The target is a PAAR domain-containing protein from Oxalobacteraceae.

Target sequence: MKHQGRGVIRLGDKTDHGGTVSSASSSTTVMGVTAALAGDMTVCPKCKGSFPIQADGAGARHQGQPYAYDGDKTACGAKLITSL

Starting nanobody, numbered sequentially along the chain: QVQLQESGGGLVQPGSSLRLSCAASGFTFEDYNMHWVRQAPGKGPEWVSIIRPGDDRTNYATSVKGRFSISRDNPSKTLYLQMNSLRPEDSAVYYCARDIYGERIPGGGILERFYRGQGTQVTVSS

This is the structural model for those sequences.
Amino acid sequence: MKHQGRGVIRLGDKTDHGGTVSSASSSTTVMGVTAALAGDMTVCPKCKGSFPIQADGAGARHQGQPYAYDGDKTACGAKLITSL
Amino acid sequence: QVQLQESGGGLVQPGSSLRLSCAASGFTFEDYNMHWVRQAPGKGPEWVSIIRPGDDRTNYATSVKGRFSISRDNPSKTLYLQMNSLRPEDSAVYYCARDIYGERIPGGGILERFYRGQGTQVTVSS
Repeated sequence: MKHQGRGVIRLGDKTDHGGTVSSASSSTTVMGVTAALAGDMTVCPKCKGSFPIQADGAGARHQGQPYAYDGDKTACGAKLITSL
Repeated sequence: QVQLQESGGGLVQPGSSLRLSCAASGFTFEDYNMHWVRQAPGKGPEWVSIIRPGDDRTNYATSVKGRFSISRDNPSKTLYLQMNSLRPEDSAVYYCARDIYGERIPGGGILERFYRGQGTQVTVSS
């Protein structure tokens, strides 16, 4: 599942701060892993905390909430990196 | 033991302001990110705001930015949410939430990523 060539973010995907997506609130699985939405959490070792995904909303939505895609940011400024 | 107790909710008219408070104990309050998370009836939880330790940097959900302000008082171990220009869609139970970074993370949704209190009800209606 992609949006304009950007793969969707899933539970366990990484950030460019060395962080990890720690929640995925959709009911959608992509190759066996649950896709994450805006507002789902990441854990960030650089910023030492949990920070929500702040997706731009340009792609598909799950019950009104945008999916997160490669390159979307978190509240600490980290960039999400798809594993797809 | 981490304890969080929210207060300050109520029934107000659209356009009103409310200030929520959260009394914290059982941890070194000033060392943790603190959050507000809300849940409206029949909806999933929605993250609202964060305040970081040290320089108290803040961030907000787009739905509340410019209307809500998070702050804290470290000596009294109290977190606040000032809510201005309230709208009916702000009606929810509001939870004060401590970050669980560095602890075992359970599976599941957004609320399961925090220690939180029982919540305080905010109802915005005419």

All structures and binding outcomes here are computed, not measured.

Adding Arg104Glu to the binder in trial 1 is predicted to make binding tighter. This CDR3 arginine has no steady contact with the target, and the glutamate only grazes target Val43. Elsewhere, binder Ile110 comes to rest against target Asp40, while binder Arg52 loses its hydrogen bond to the backbone of target Ala75. The charge reversal may let the loop settle differently, but the contacts give no clear explanation. The variant becomes the incumbent, the design on which further substitutions are made.

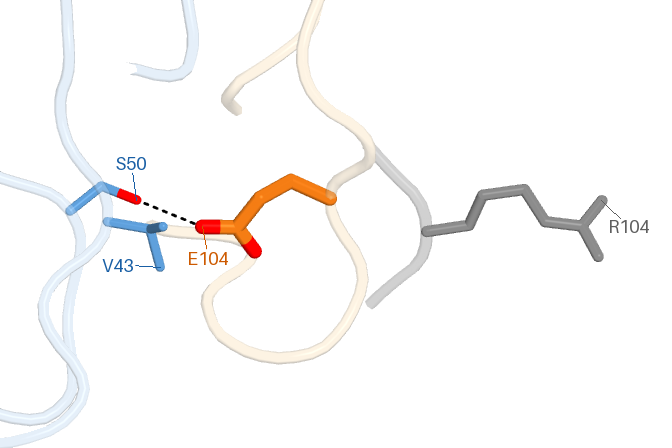
Arg104Glu with target Val43 and Ser50, showing the old side chain in gray, the new in orange and target residues in blue. Throughout, dashed lines are the polar contacts of just the one model drawn; the text follows the consensus of the predictions, so the two can differ.

In trial 2, Asp99Ser + Gly109Asp appears to impair modelled binding severely. In the incumbent's CDR3, Asp99 lies against target Gly49 and Ser50 and hydrogen-bonds to both the backbone and side chain of that serine, whereas Gly109 merely brushes target Ser23. The variant cannot be placed reliably on the target, and this trial cannot divide the blame between its substitutions.

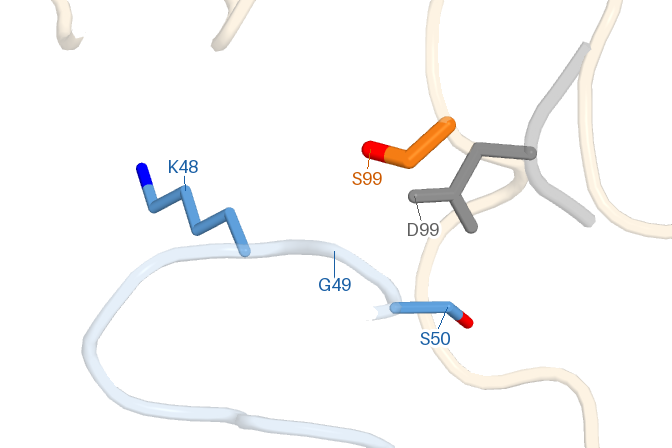
Asp99Ser with target Lys48, Gly49 and Ser50.

Trial 3 compares Asp99Thr with the incumbent, and the better predicted binder is the incumbent by far. No dependable bound arrangement emerges. Threonine has a hydroxyl, but probably cannot reproduce the hold of a carboxylate on target Ser50.

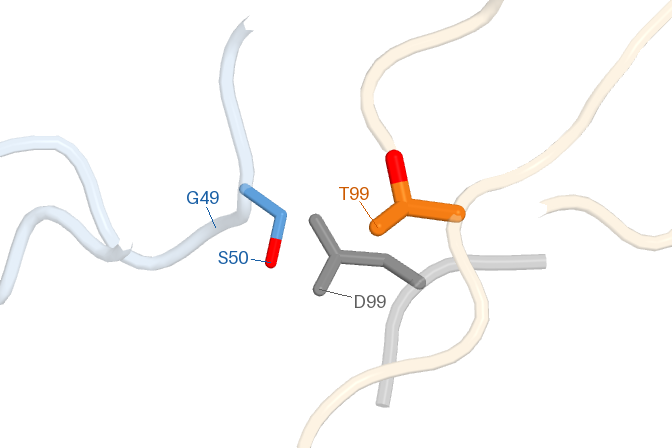
Asp99Thr with target Gly49 and Ser50.

With Asp99Asn in trial 4, predicted affinity goes sharply down, and the binder's placement is again uncertain. Asparagine keeps nearly the shape of aspartate but loses the charge and trades an accepting oxygen for a donating amide nitrogen. This suggests that pairing with target Ser50 depends on the carboxylate itself.

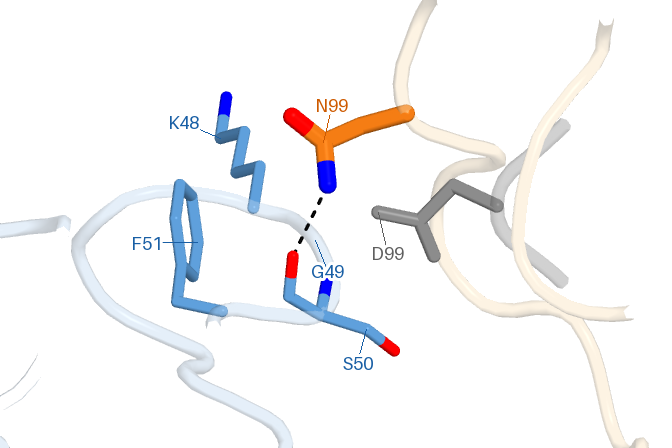
Asp99Asn with target Lys48, Gly49, Ser50 and Phe51.

Introducing Asn33Asp in trial 5 is expected to weaken binding. In CDR1, Asn33 hydrogen-bonds to the backbone of target Ser50 and leans on target Phe51, while aspartate only skims the stretch from Lys48 to Phe51. Binder Arg52 also leaves target Cys76 and bonds to the backbone of target Cys47. A carboxylate, unable to donate hydrogen bonds, may be a poor partner for the backbone here. Asn33 stays.

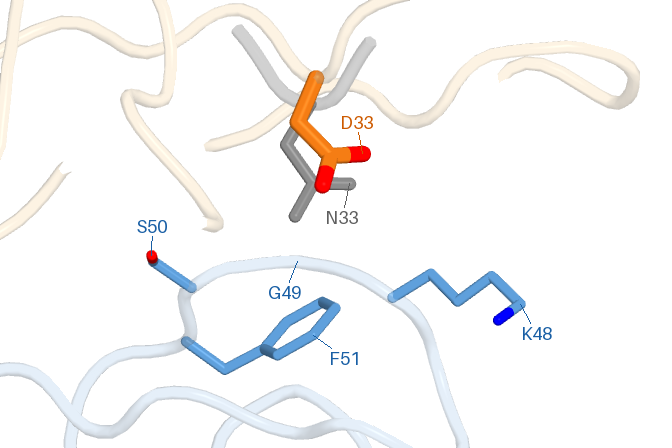
Asn33Asp with target Lys48, Gly49, Ser50 and Phe51.

Arg52Tyr, in trial 6, appears to impair computed binding. This CDR2 arginine lies against target Phe51 and Cys76, and tyrosine keeps only Phe51. The rigid ring seems less able than a long, flexible chain to reach across both.

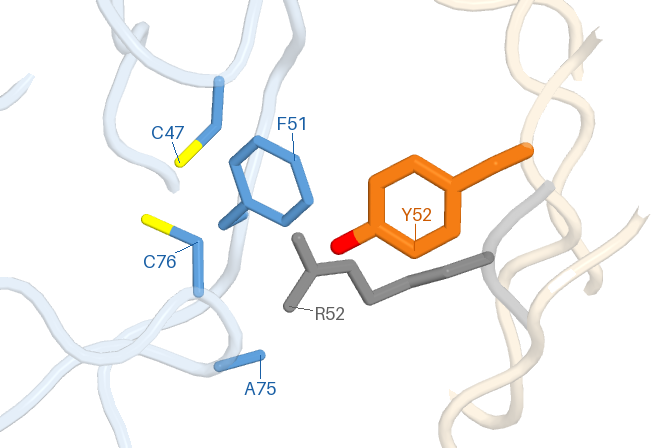
Arg52Tyr with target Cys47, Phe51, Ala75 and Cys76.

Between the incumbent and Asp99Tyr + Tyr101Val in trial 7, the prediction strongly favors the incumbent. Its CDR3 Tyr101 spreads over target Val43, Pro45, Lys48 and Gly49. The variant gives up this broad ring along with the carboxylate that bonds to target Ser50, and finds no convincing fit. Given the earlier trials, losing Asp99 could be enough to explain this.

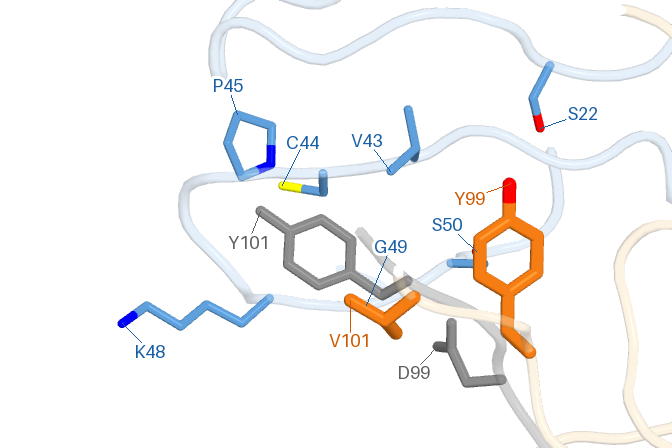
Asp99Tyr + Tyr101Val laid onto the earlier design's pose, with target Ser22, Val43, Cys44, Pro45, Lys48, Gly49 and Ser50.

For Tyr101Arg + Gly107His in trial 8, predicted affinity is far lower. The binder swaps its aromatic ring for a charged chain and adds bulk at a CDR3 glycine that lightly touches target Leu11 and Ser22. Either could be disruptive, and there is no trustworthy model of the complex to inspect.

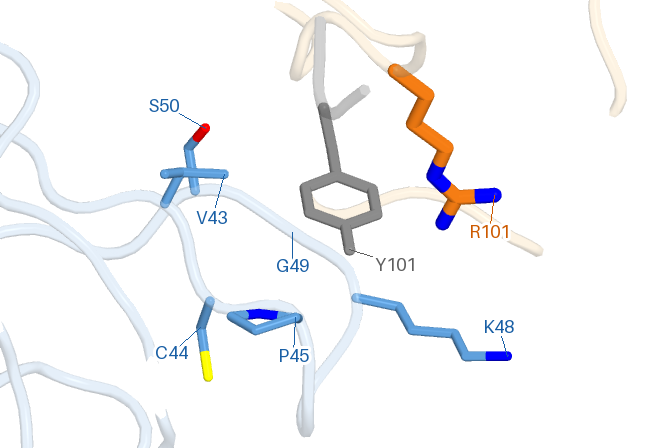
Tyr101Arg laid onto the earlier design's pose, with target Val43, Cys44, Pro45, Lys48, Gly49 and Ser50.

Adding Asn33Val + Pro106Ile in trial 9 should make binding weaker, according to the prediction. Binder Val33 still meets target Phe51, but its hydrocarbon side chain cannot keep the hydrogen bond to the Ser50 backbone. In CDR3, Ile106 presses on target Leu11 and Ser22, where proline only grazed Ser22. The lost bond may outweigh the added packing, although neither substitution is tested alone.

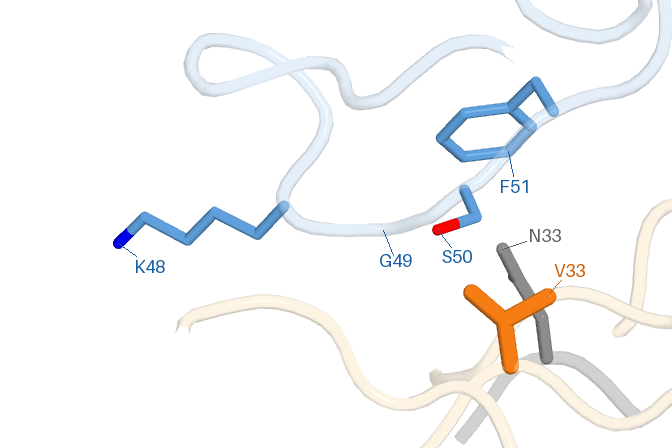
Asn33Val with target Lys48, Gly49, Ser50 and Phe51.

In trial 10, Tyr101Met appears to reduce modelled binding. Methionine retains target Val43, Lys48 and Gly49 but loses Pro45. Aromatic rings often sit well against proline, though this comparison does not establish that as the cause.

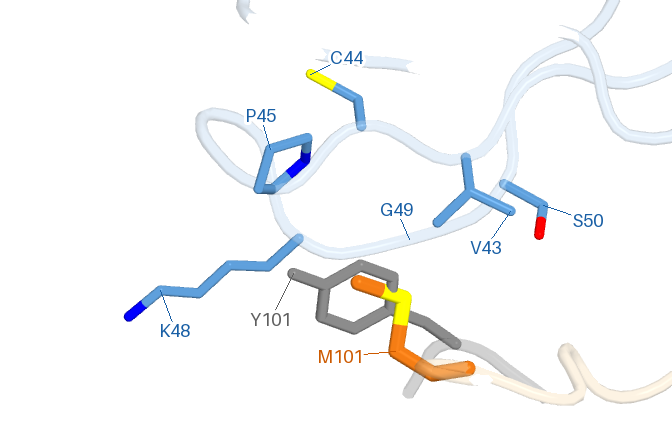
Tyr101Met with target Val43, Cys44, Pro45, Lys48, Gly49 and Ser50.

Of the incumbent and the Tyr101His variant in trial 11, the incumbent is much the better predicted binder. The variant has no reliable position on the target. Histidine is aromatic but smaller and more polar, which may suit the surface around target Val43 and Pro45 poorly.

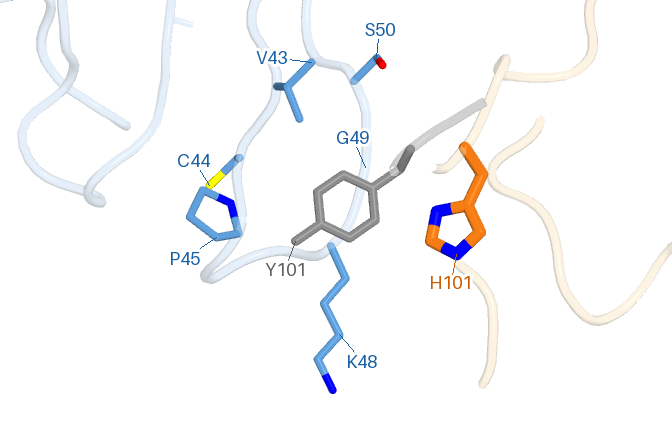
Tyr101His with target Val43, Cys44, Pro45, Lys48, Gly49 and Ser50.

With Arg52Leu in trial 12, computed affinity goes down. Leucine scarcely reaches target Phe51 and loses Cys76, and binder Ile110 parts from target Asp40. As with tyrosine, the likely shortcoming is reach, though both replacements also remove a positive charge.

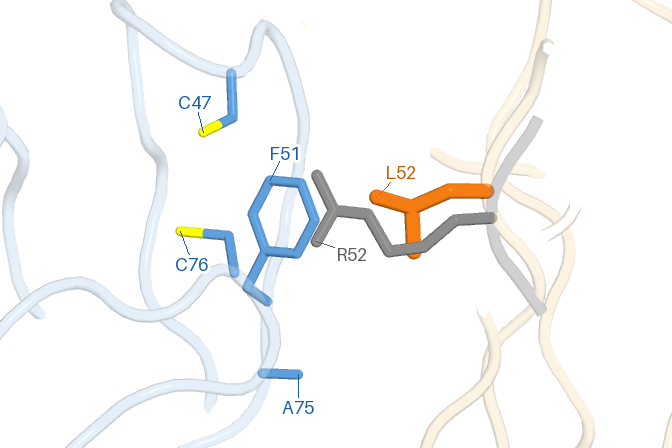
Arg52Leu with target Cys47, Phe51, Ala75 and Cys76.

Putting Tyr101Leu into the binder in trial 13 is expected to leave binding about the same. Leucine keeps target Gly49 but gives up Val43, Pro45 and Lys48. It touches less than methionine yet fares better, so the contacts do not explain this result. The incumbent keeps its tyrosine.

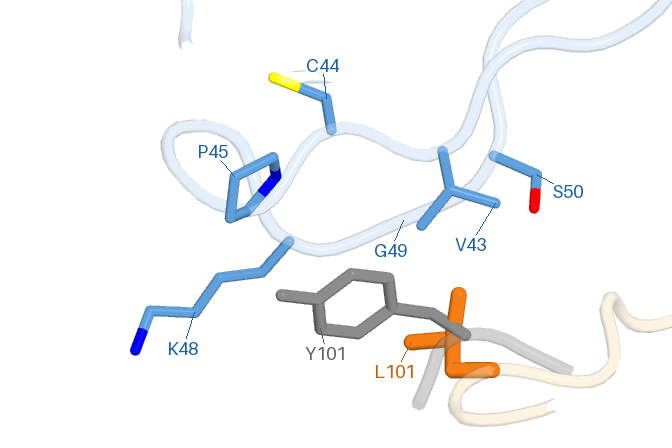
Tyr101Leu with target Val43, Cys44, Pro45, Lys48, Gly49 and Ser50.

Arg113His, in trial 14, appears to improve predicted binding. The CDR3 arginine rests on target Ser22, Ser23 and Met41. Histidine lets go of Ser23, keeps the others, hydrogen-bonds to Ser22 and also meets target Ser50. A compact ring that can both pack and hydrogen-bond plausibly suits this mix of serines and methionine. His113 joins Glu104 in the incumbent.

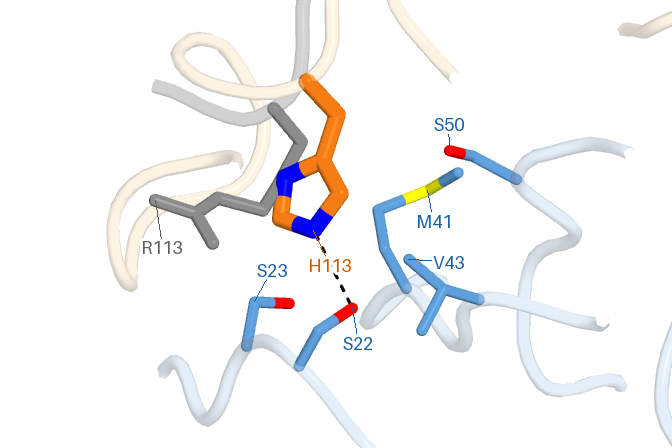
Arg113His with target Ser22, Ser23, Met41, Val43 and Ser50.

Trial 15 sets Gly108Thr against the incumbent, and neither is predicted to bind better. The CDR3 glycine skims target Ser22, Ser23 and Ala24. Threonine instead sits against target Leu11, and binder His113 picks up target Ser23. The extra contact brings no evident benefit, and glycine stays.

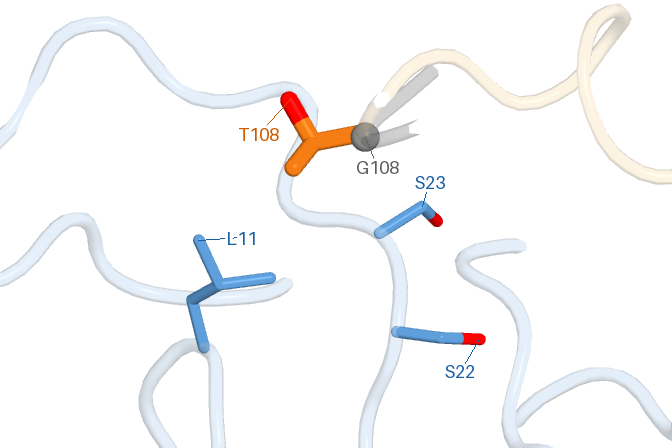
Gly108Thr with target Leu11, Ser22 and Ser23.

With Asn33His + Ile100Leu in trial 16, predicted affinity goes up. In this incumbent, Asn33 only leans on target Phe51, whereas histidine hydrogen-bonds to the backbone of target Cys47 and Lys48. CDR3 position 100 has no steady target contact before or after, and binder Asn59 loses its hydrogen bond to target Gln54. The new backbone bonds are a tempting explanation, but leucine could help by shaping the loop, so the credit belongs to the pair. Both are carried forward.

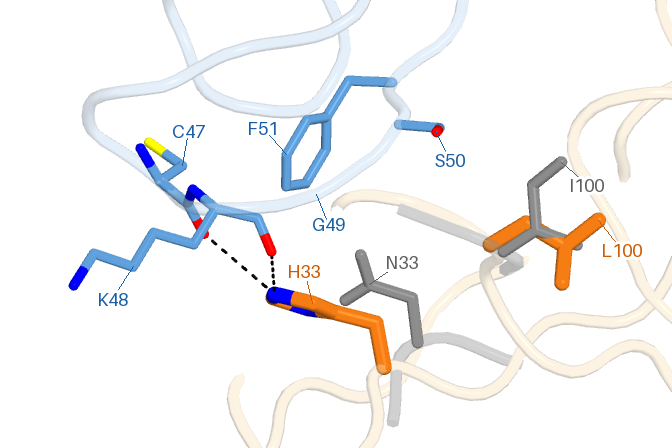
Asn33His + Ile100Leu with target Cys47, Lys48, Gly49, Ser50 and Phe51.

Adding Tyr101Ile in trial 17 is predicted to weaken binding. Tyrosine now covers target Val43, Cys44, Pro45, Lys48 and Gly49, of which isoleucine keeps only Lys48. Binder Asn59 regains its bond to target Gln54 without making up the difference. Branching close to the backbone may fit less well than leucine's shape, although leucine was tried in an earlier incumbent.

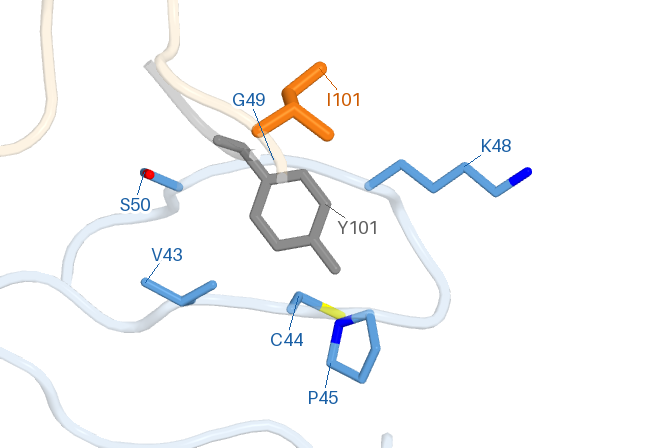
Tyr101Ile with target Val43, Cys44, Pro45, Lys48, Gly49 and Ser50.

In trial 18, Gly108Thr, now on the updated incumbent, appears to have little effect on modelled binding. Threonine again trades glancing contact with target Ser22, Ser23 and Ala24 for a place against Leu11. It seems tolerated but is not kept.

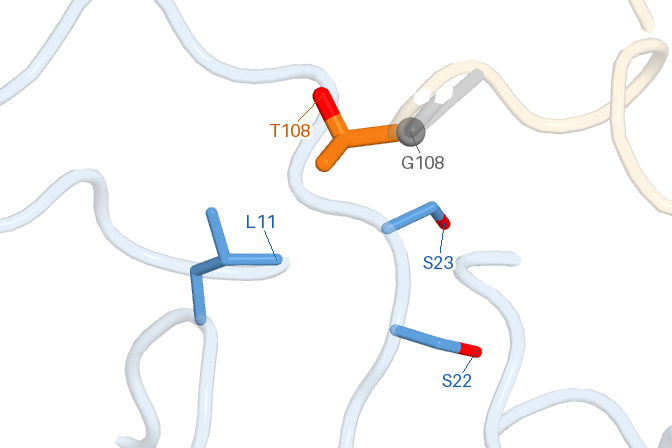
Gly108Thr with target Leu11, Ser22 and Ser23.

The best design overall carries Asn33His + Ile100Leu + Arg104Glu + Arg113His. It is predicted to bind far better than the starting nanobody, and its interface is modelled with confidence.

Final sequence: QVQLQESGGGLVQPGSSLRLSCAASGFTFEDYHMHWVRQAPGKGPEWVSIIRPGDDRTNYATSVKGRFSISRDNPSKTLYLQMNSLRPEDSAVYYCARDLYGEEIPGGGILEHFYRGQGTQVTVSS

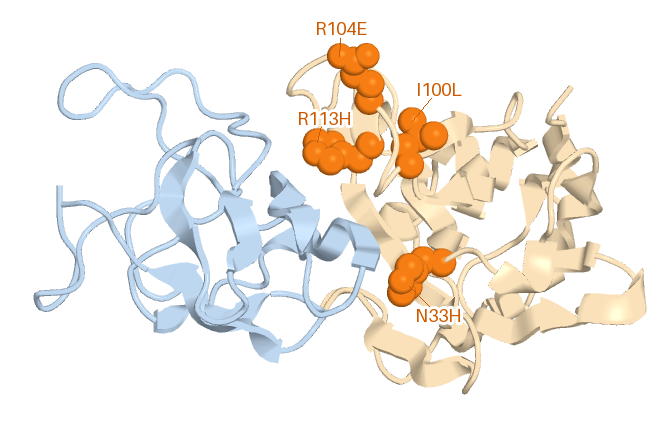
The whole final complex, with the target pale blue, the binder pale orange and side chains that differ from the start as orange spheres.

For this target, the predictions favor a binder that hydrogen-bonds to the exposed backbone from Cys47 to Ser50 and packs on either side of it. Binder position 99 needs aspartate, facing target Ser50, and even asparagine is a poor substitute. Position 101 favors tyrosine over the patch around target Val43 and Pro45, with leucine the only tested replacement that holds level. Position 52 favors arginine, spanning target Phe51 and Cys76. Histidine suits position 113, beside target Ser22 and Met41, and also position 33 when accompanied by Leu100. Glutamate is preferred to arginine at 104, for unclear reasons.

Other binder residues complete the modelled interface, though their preferences are untested. Trp47 meets target Pro52 and Ala75, Ile50 meets target Phe51, and Ile110 and Phe114 lie on target Met41. Binder Asn59 bonds to the backbone of target Ala75, and the backbone of binder Tyr60 to target Gln54.

The predictions argue against replacing Asp99, against aspartate at 33, against tyrosine or leucine at 52, and against histidine, methionine or isoleucine at 101. They show no reward for extra packing on target Leu11.